# Mutating a nanobody against a DUF1638 protein

The target is a DUF1638 domain-containing protein from Spirochaetota: MSIKIISCSIFKNEIRKLIETGELSYQVDFIDSMLHIYPEKLQIVLENYVNRNKHDTIVITYGDCYPYMLDLENQHNIARTPGINCCEIILGHTLYSQLRKEGAFFMMPEWTTRWKEVFKSHLGLTQENAGYLMKEFHTKLIYLDTGLVDIPYKNLENMSDYVGLPYEILSVSLSNLKDSLQSSIEKVRKI

The starting binder is a nanobody: QVQLQESGGGLVQPGGSLRLSCAASGSIDSISVMGWYRQVPGKERELVATITNSGNIVFADSARGRFTISRGNAKNTVYLQMNNLKPEDTAVYYCWSLDLRDHTISTWGQGTQVTVSS

A model of the two together, with the target as the first chain:
Amino acid sequence: MSIKIISCSIFKNEIRKLIETGELSYQVDFIDSMLHIYPEKLQIVLENYVNRNKHDTIVITYGDCYPYMLDLENQHNIARTPGINCCEIILGHTLYSQLRKEGAFFMMPEWTTRWKEVFKSHLGLTQENAGYLMKEFHTKLIYLDTGLVDIPYKNLENMSDYVGLPYEILSVSLSNLKDSLQSSIEKVRKI
Amino acid sequence: QVQLQESGGGLVQPGGSLRLSCAASGSIDSISVMGWYRQVPGKERELVATITNSGNIVFADSARGRFTISRGNAKNTVYLQMNNLKPEDTAVYYCWSLDLRDHTISTWGQGTQVTVSS
């Protein structure tokens, strides 16, 4: 019986860094972060993965971003990282909640390089509604700099212009992501 | 997570009217915005109208003046009243919801066909 991790690709660089440093030593497979706009395809991919690995313990590195996630994570050999979304997973509950109250809209590095796909295709923001909708709920964009790639200033400026919000850069360690993975592994080992 | 169920599409003559309905279920407290988009085959999906929890409405120019958008009393239903329909309004109409607070995620319905035949 082995432990296997299936993760949203939004964490690909960060998880690979944890493996490189020896802080994580399990097999990790990644699913494209944009797949959750196709929930039936995501369901098929996740269910196939679980079925192929039914004799293993599986840790799912996802927020609550897929309609049937609760059904999947209720299986005895499966745990999911705590957190409502990828940003809470990496920031931790306390800091996430504080910055959200300040009006932050968070961006991970991977989604920032794909910002047009995220804002337009995934979220449905258009030239007509983007600024209006984003400003109703947010005061700023926050880029989560994990230190693994150069800060994409041009993309951040374009995103800021598209939604009419200023951006900030926040340095983020990998400790919360690591702790979430370790606690999920420990949880399934006790079953 | 949110699920969306659309109804009200169909075939109508030019100048006619249709009312589309969309009901949300699941984690409905997370919904920040609901609305309607439409897609003609081979073209990009385009905005029709959106409405926020506070009642703020945005229309695409093509819909302004002919369409209205409203929410039901329970805040989990959105309606699109389409009047004076034209052949160029023929499309698949998708209900859409957006969580801009907790999940930063959109949900799309399966779509309902609206056909305005000449």

The site centres on target residues 122 to 138, including the greasy Leu123, Leu133 and Phe137 and the acidic Glu136. The nanobody's CDR1 and CDR2 loops meet the later part of this stretch, while CDR3 also reaches the target's Ile84, Phe105 and Arg100. Numbering runs sequentially along each chain, without an antibody numbering scheme.

None of these binders has been made or tested; every structure and binding effect is computed. Each mutant is compared with the parent sequence, the best design up to that point.

## Asn56→Lys, Val58→Ile, Leu100→Tyr and Thr104→Arg

Do these mutations make the nanobody stickier? No, it is predicted to be far less sticky, with no reliable binding pose. In the parent, Leu100 lies against the target's Leu133, Met134 and Phe137, and Thr104 against its Phe105 and Leu123. Polar or charged bulk may suit these greasy spots poorly, but no single mutation can be blamed.

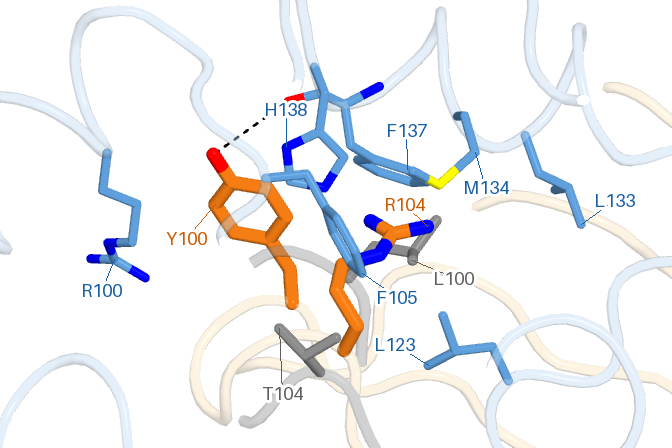
Leu100→Tyr and Thr104→Arg near the target's Phe105, Leu123 and Phe137, with old side chains gray, new ones orange and target residues blue. Throughout, dashed lines are the polar contacts of just the one model drawn; the text goes by what most predictions agree on, which may be fewer bonds.

## Ser54→Arg, Val58→Asn, Asp102→Phe and Ile105→Ser

If we introduce these, does binding go down? No, predicted binding goes up. Arg54 trades serine's hydrogen bond to the target's Glu136 for one to its backbone, and lies along Phe137. Ser105 meets the target's Ile37, whereas isoleucine only grazed the surface. Asn58 keeps just its contact with Tyr132, and Phe102 gives up the salt bridge to the target's Arg100. The credit belongs to the set, which becomes the parent sequence.

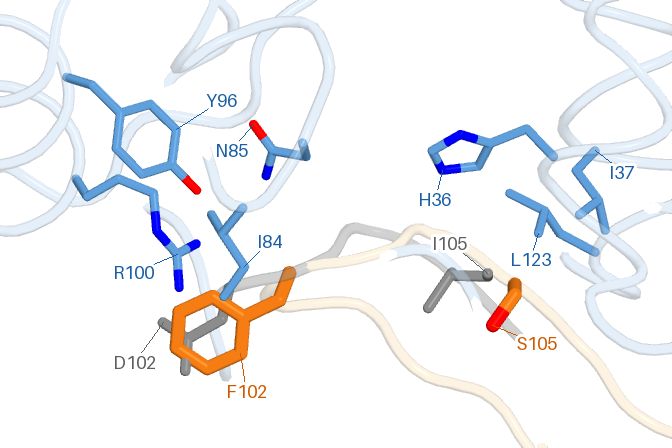
Asp102→Phe and Ile105→Ser with the target's Ile37, Ile84, Asn85 and Arg100.

## Thr52→Arg

Keep or toss Thr52→Arg? Toss; modelled binding worsens sharply. This CDR2 threonine hydrogen-bonds to the target's Glu136 and touches Phe137. Arginine makes a salt bridge with Glu136, but the nanobody shifts, losing hydrogen bonds to the target's Asn129 and Tyr132. The long side chain probably cannot fit without displacing its neighbours.

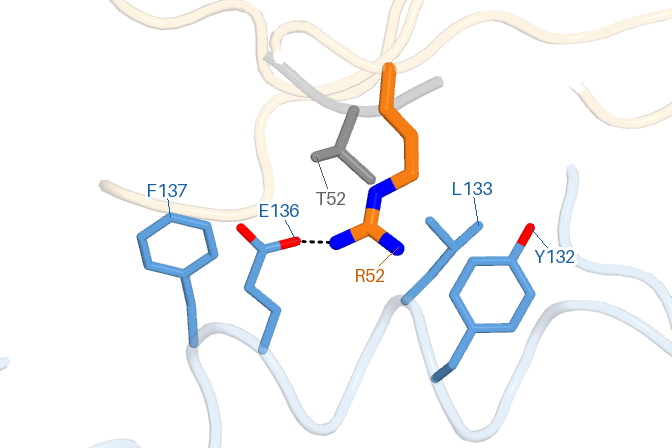
Thr52→Arg with the target's Tyr132, Leu133, Glu136 and Phe137.

## Ser32→Asn, Asn53→Ser, Leu100→Ala and Thr104→Ser

Does binding get worse or better with this mutant? Much worse, by prediction. Asn32 still touches the target's Phe137, but Ser53 hardly does. Ala100 no longer reaches Leu133 or Met134, and Ser104 loses threonine's contacts with Phe105, Trp111 and Leu123 despite a new hydrogen bond to His122. Smaller side chains plausibly leave this hydrophobic target surface poorly covered.

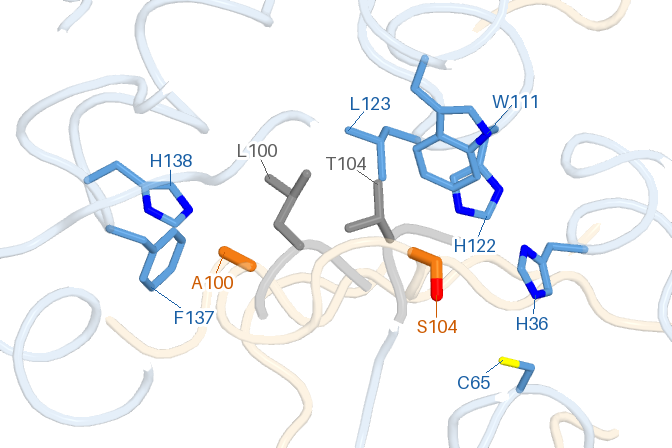
Leu100→Ala and Thr104→Ser with the target's Trp111, His122, Leu123 and Phe137.

## Trp96→Met

Is Trp96→Met expected to keep, gain or lose binding? It is likely to keep it. At the base of CDR3, tryptophan hydrogen-bonds to the backbone of the target's Leu123 and rests on Gly124. Methionine makes no lasting contact, though new hydrogen bonds from the CDR2 backbone to the target's Tyr132 may compensate. The parent keeps Trp96.

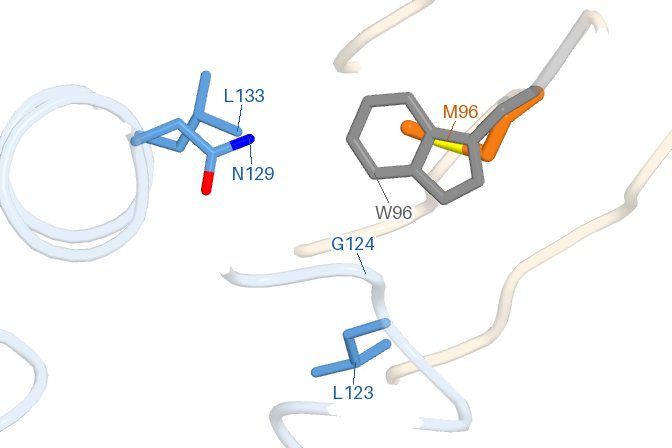
Trp96→Met with the target's Leu123, Gly124, Asn129 and Leu133.

## Thr52→Ile, Leu100→Ile, Phe102→Tyr and Ser105→Ala

Would dropping this mutant mean missing a better binder? No, predicted binding declines steeply, and no convincing complex emerges. The swaps look mild, but Ile52 lacks the hydroxyl that bonds to the target's Glu136, and Ile100 branches closer to the backbone than the leucine lying against Met134. Either could matter, as could the other two.

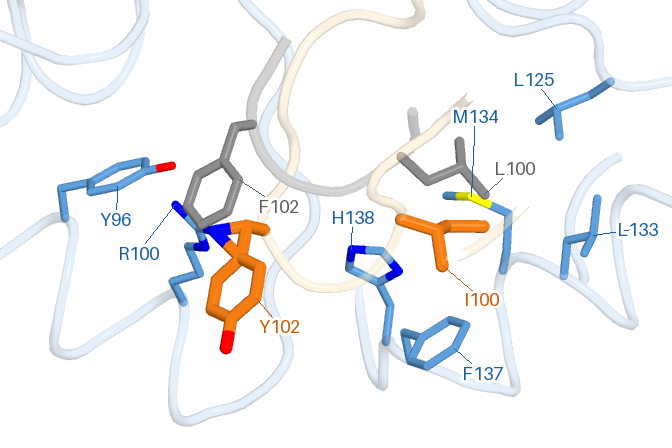
Leu100→Ile and Phe102→Tyr with the target's Tyr96, Arg100, Met134 and Phe137.

## Thr104→Ile

Does Thr104→Ile make the nanobody stickier? Yes, it is predicted to be stickier. This CDR3 position keeps its contacts with the target's Phe105 and Leu123, though it loses Trp111. Isoleucine retains threonine's branched shape while replacing the hydroxyl with hydrocarbon, which probably suits those oily neighbours. Ile104 joins the parent sequence.

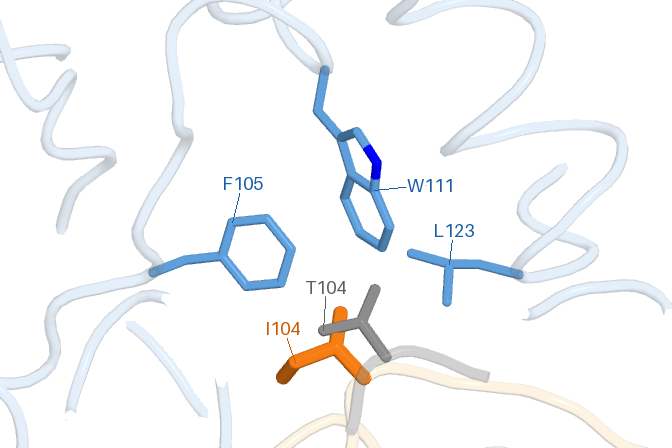
Thr104→Ile with the target's Phe105, Trp111 and Leu123.

## Arg54→Asn

If we introduce Arg54→Asn, does binding go down? No, it holds about steady in the prediction. Asparagine loses the target's Phe137 but still hydrogen-bonds to Glu136. Positive charge seems unnecessary at this CDR2 position, where a neutral hydrogen-bonding group does about as well. The parent keeps Arg54.

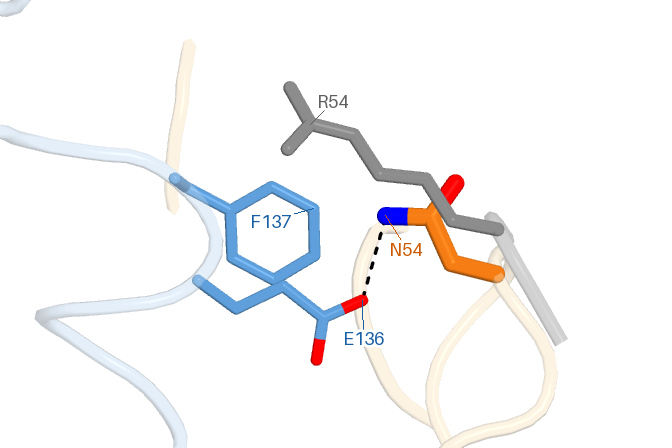
Arg54→Asn with the target's Glu136 and Phe137.

## Thr52→Tyr, Arg54→Asn, Asn56→Lys and Arg101→Gly

Keep or toss this combination? Toss; computed binding is far worse, and the placement is uncertain. The CDR2 mutations remake the cluster around the target's Glu136, while Gly101 may loosen CDR3. Asn54 was tolerated alone, so suspicion falls on the others, including a large ring where arginine already seemed too big.

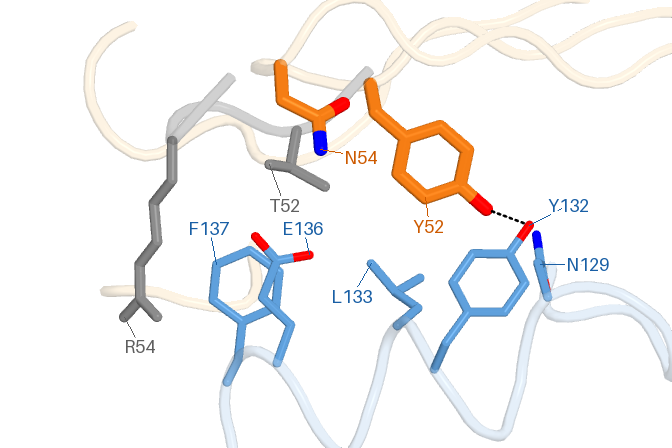
Thr52→Tyr and Arg54→Asn with the target's Tyr132, Glu136 and Phe137.

## Thr52→Pro, Trp96→Tyr, Ser105→Phe and Ser106→Lys

Is binding worse or better here? Far worse, most likely, with no dependable modelled pose. Proline cannot donate Thr52's hydrogen bond to the target's Glu136, and lysine replaces a small serine bonded to the backbone of His122. Crowding from Phe105 and Lys106 is plausible, but cannot be separated from the other mutations.

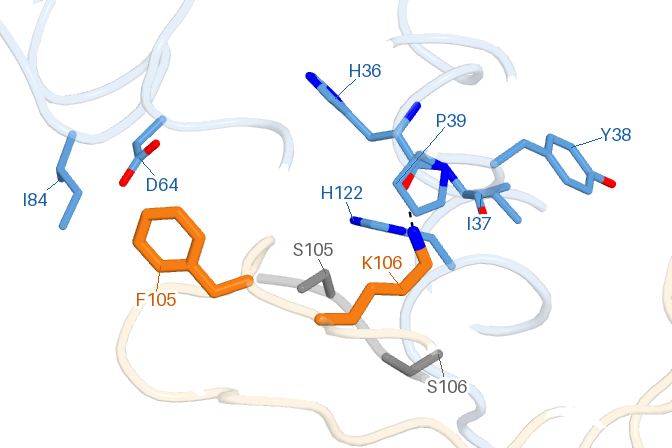
Ser105→Phe and Ser106→Lys with the target's His36, Ile37, Pro39 and His122.

## Ser32→Gly, Asn56→Asp, Asn58→Asp and Phe102→Trp

Should this mutant keep, gain or lose binding? It is predicted to lose a great deal, and finds no settled position. Asn56 donates a hydrogen bond to the target's Glu136, so aspartate there could turn attraction into repulsion. Asp58 adds more negative charge nearby, Gly32 removes a side chain beside the target's Phe137, and Trp102 adds bulk by Ile84. Their individual costs are unknown.

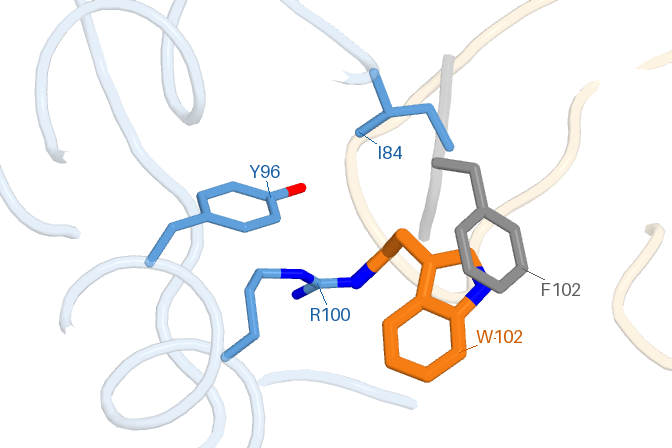
Phe102→Trp with the target's Ile84, Tyr96 and Arg100.

## Leu98→Phe

Would skipping Leu98→Phe mean missing a better binder? No, predicted binding falls a long way. This CDR3 leucine nestles against the target's Leu123 and Leu125. Phenylalanine only brushes Leu123, the nanobody shifts, and Trp96 comes off the target's Gly124. Being hydrophobic is apparently not enough without the matching shape.

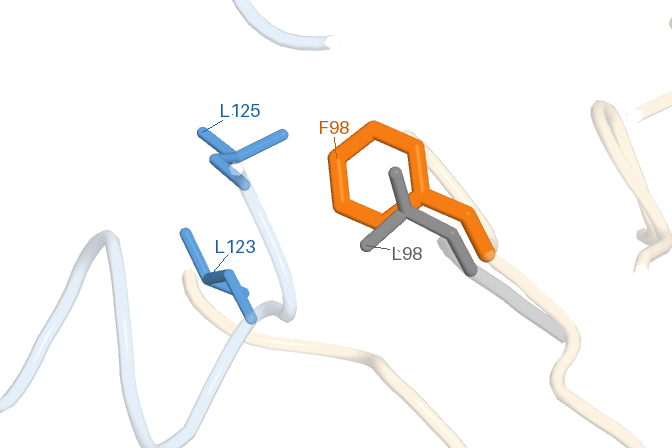
Leu98→Phe with the target's Leu123 and Leu125.

## Leu98→Lys

Does Leu98→Lys make the nanobody stickier? No, it is predicted to be much less sticky, and no trustworthy pose remains. Lysine would bring a charge to the target's Leu123 and Leu125, which cannot neutralize it. Together with the phenylalanine result, this suggests a need for a compact, nonpolar side chain.

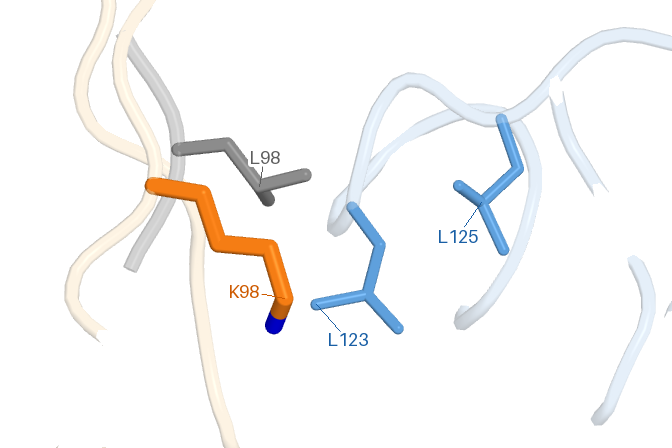
Leu98→Lys with the target's Leu123 and Leu125.

## Val33→Ile

If we introduce Val33→Ile, does binding go down? Yes, predicted binding drops sharply. In CDR1, isoleucine touches the target's Leu133 and Phe137 just as valine does, although Arg54 loses its packing against Glu136. The contacts do not explain so large an effect; the extra carbon may simply be a tight fit.

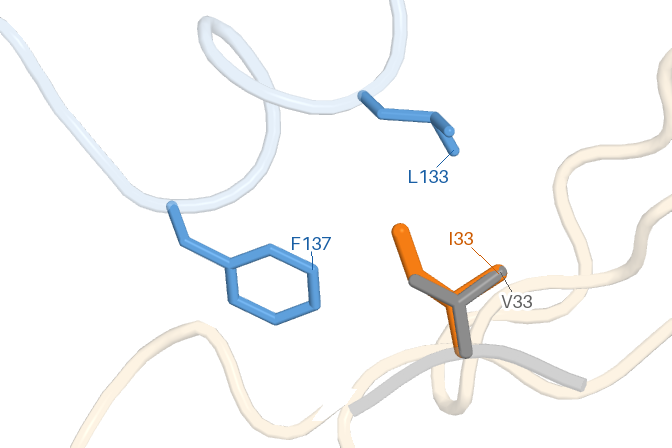
Val33→Ile with the target's Leu133 and Phe137.

## Asn53→Ile, Leu100→Trp, Ser105→Leu and Ser106→His

Keep or toss these four? Toss; predicted binding is far poorer, with no credible docking. Trp100 must fit where leucine meets the target's Met134 and Phe137, and His106 where serine bonds to His122. With Ile53 and Leu105 also replacing polar residues, crowding and lost hydrogen bonding are both possible causes.

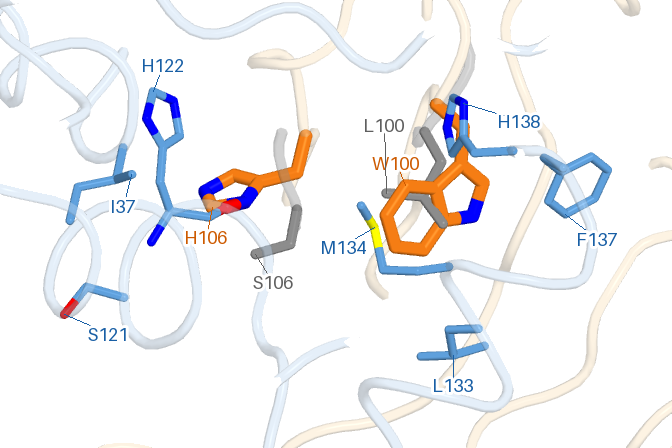
Leu100→Trp and Ser106→His with the target's His122, Met134, Phe137 and His138.

## Val33→Leu

Does Val33→Leu make binding worse or better? Much worse, the prediction says. Leucine keeps the target's Leu133 but loses Phe137, and the binder's Asn53 and Asn56 lose packing against Phe137 and Glu136, respectively. Both larger replacements fare badly, suggesting room for valine and little more.

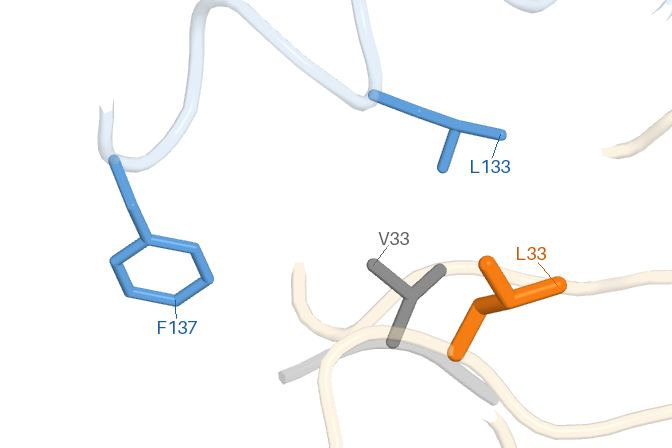
Val33→Leu with the target's Leu133 and Phe137.

## Val33→Ile, Leu98→Gly, Leu100→Phe and Ser106→Thr

Is this mutant expected to keep, gain or lose binding? It is likely to lose heavily, and its pose is unresolved. Ile33 was already costly alone, and Gly98 removes the side chain that covers the target's Leu123 and Leu125. That leaves little to conclude about Phe100 or Thr106.

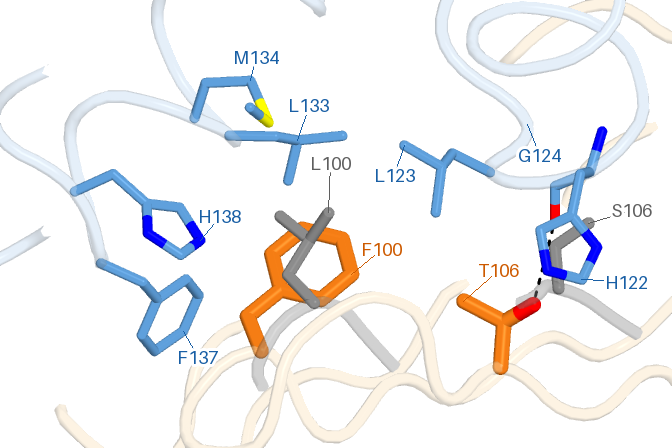
Leu100→Phe and Ser106→Thr with the target's His122, Leu123, Leu133 and Phe137.

## Phe102→Asp

Would dropping Phe102→Asp mean missing a better binder? Yes, it is predicted to bind better, and it becomes the parent. Aspartate keeps the contacts with the target's Ile84 and Asn85, hydrogen-bonds to Tyr96 and restores the salt bridge with Arg100. Elsewhere, the binder's Glu44 pairs with the target's Lys120. Charge complementarity probably explains the gain, and this return to the starting residue suggests that the earlier set improved despite Phe102.

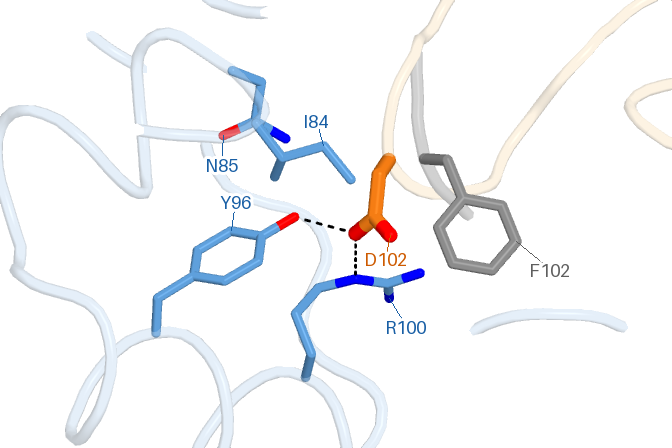
Phe102→Asp with the target's Ile84, Asn85, Tyr96 and Arg100.

## What this target wants

The best design overall is: QVQLQESGGGLVQPGGSLRLSCAASGSIDSISVMGWYRQVPGKERELVATITNRGNINFADSARGRFTISRGNAKNTVYLQMNNLKPEDTAVYYCWSLDLRDHISSTWGQGTQVTVSS

It carries Ser54→Arg, Val58→Asn, Thr104→Ile and Ile105→Ser. It is predicted to bind far better than the start, with a confidently modelled interface.

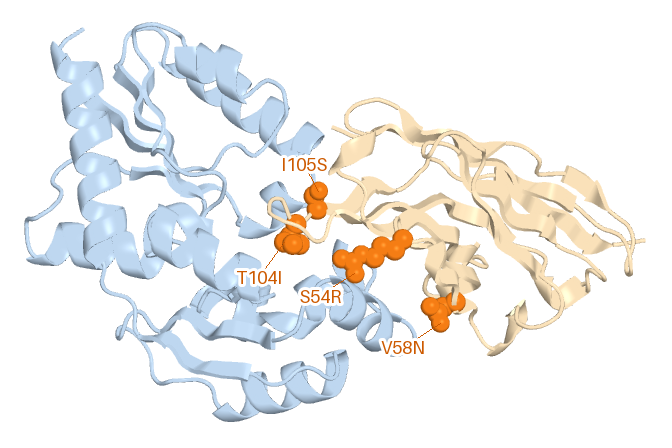
The final complex, with the target pale blue, the binder pale orange and side chains that differ from the start as orange spheres.

The predictions favor closely fitted aliphatic side chains over the target's greasy surface: Val33 against Leu133 and Phe137, Leu98 against Leu123 and Leu125, and Ile104 against Phe105 and Leu123. The binder's Leu100, against Met134 and Phe137, also looks worth keeping, though it was only changed in combinations.

The polar spots favor an acid at binder position 102, facing the target's Arg100 and Tyr96, and hydrogen-bond donors around Glu136: a small Thr52, Asn56, and either arginine or asparagine at 54. Serines at binder positions 105 and 106 sit well by the target's Ile37 and His122, although neither was tested alone. Binder position 96 tolerates methionine.

The predictions argue against enlarging Val33, placing a ring or a positive charge at 98, and forcing arginine into 52, where a new salt bridge comes with a shifted pose and much weaker modelled binding.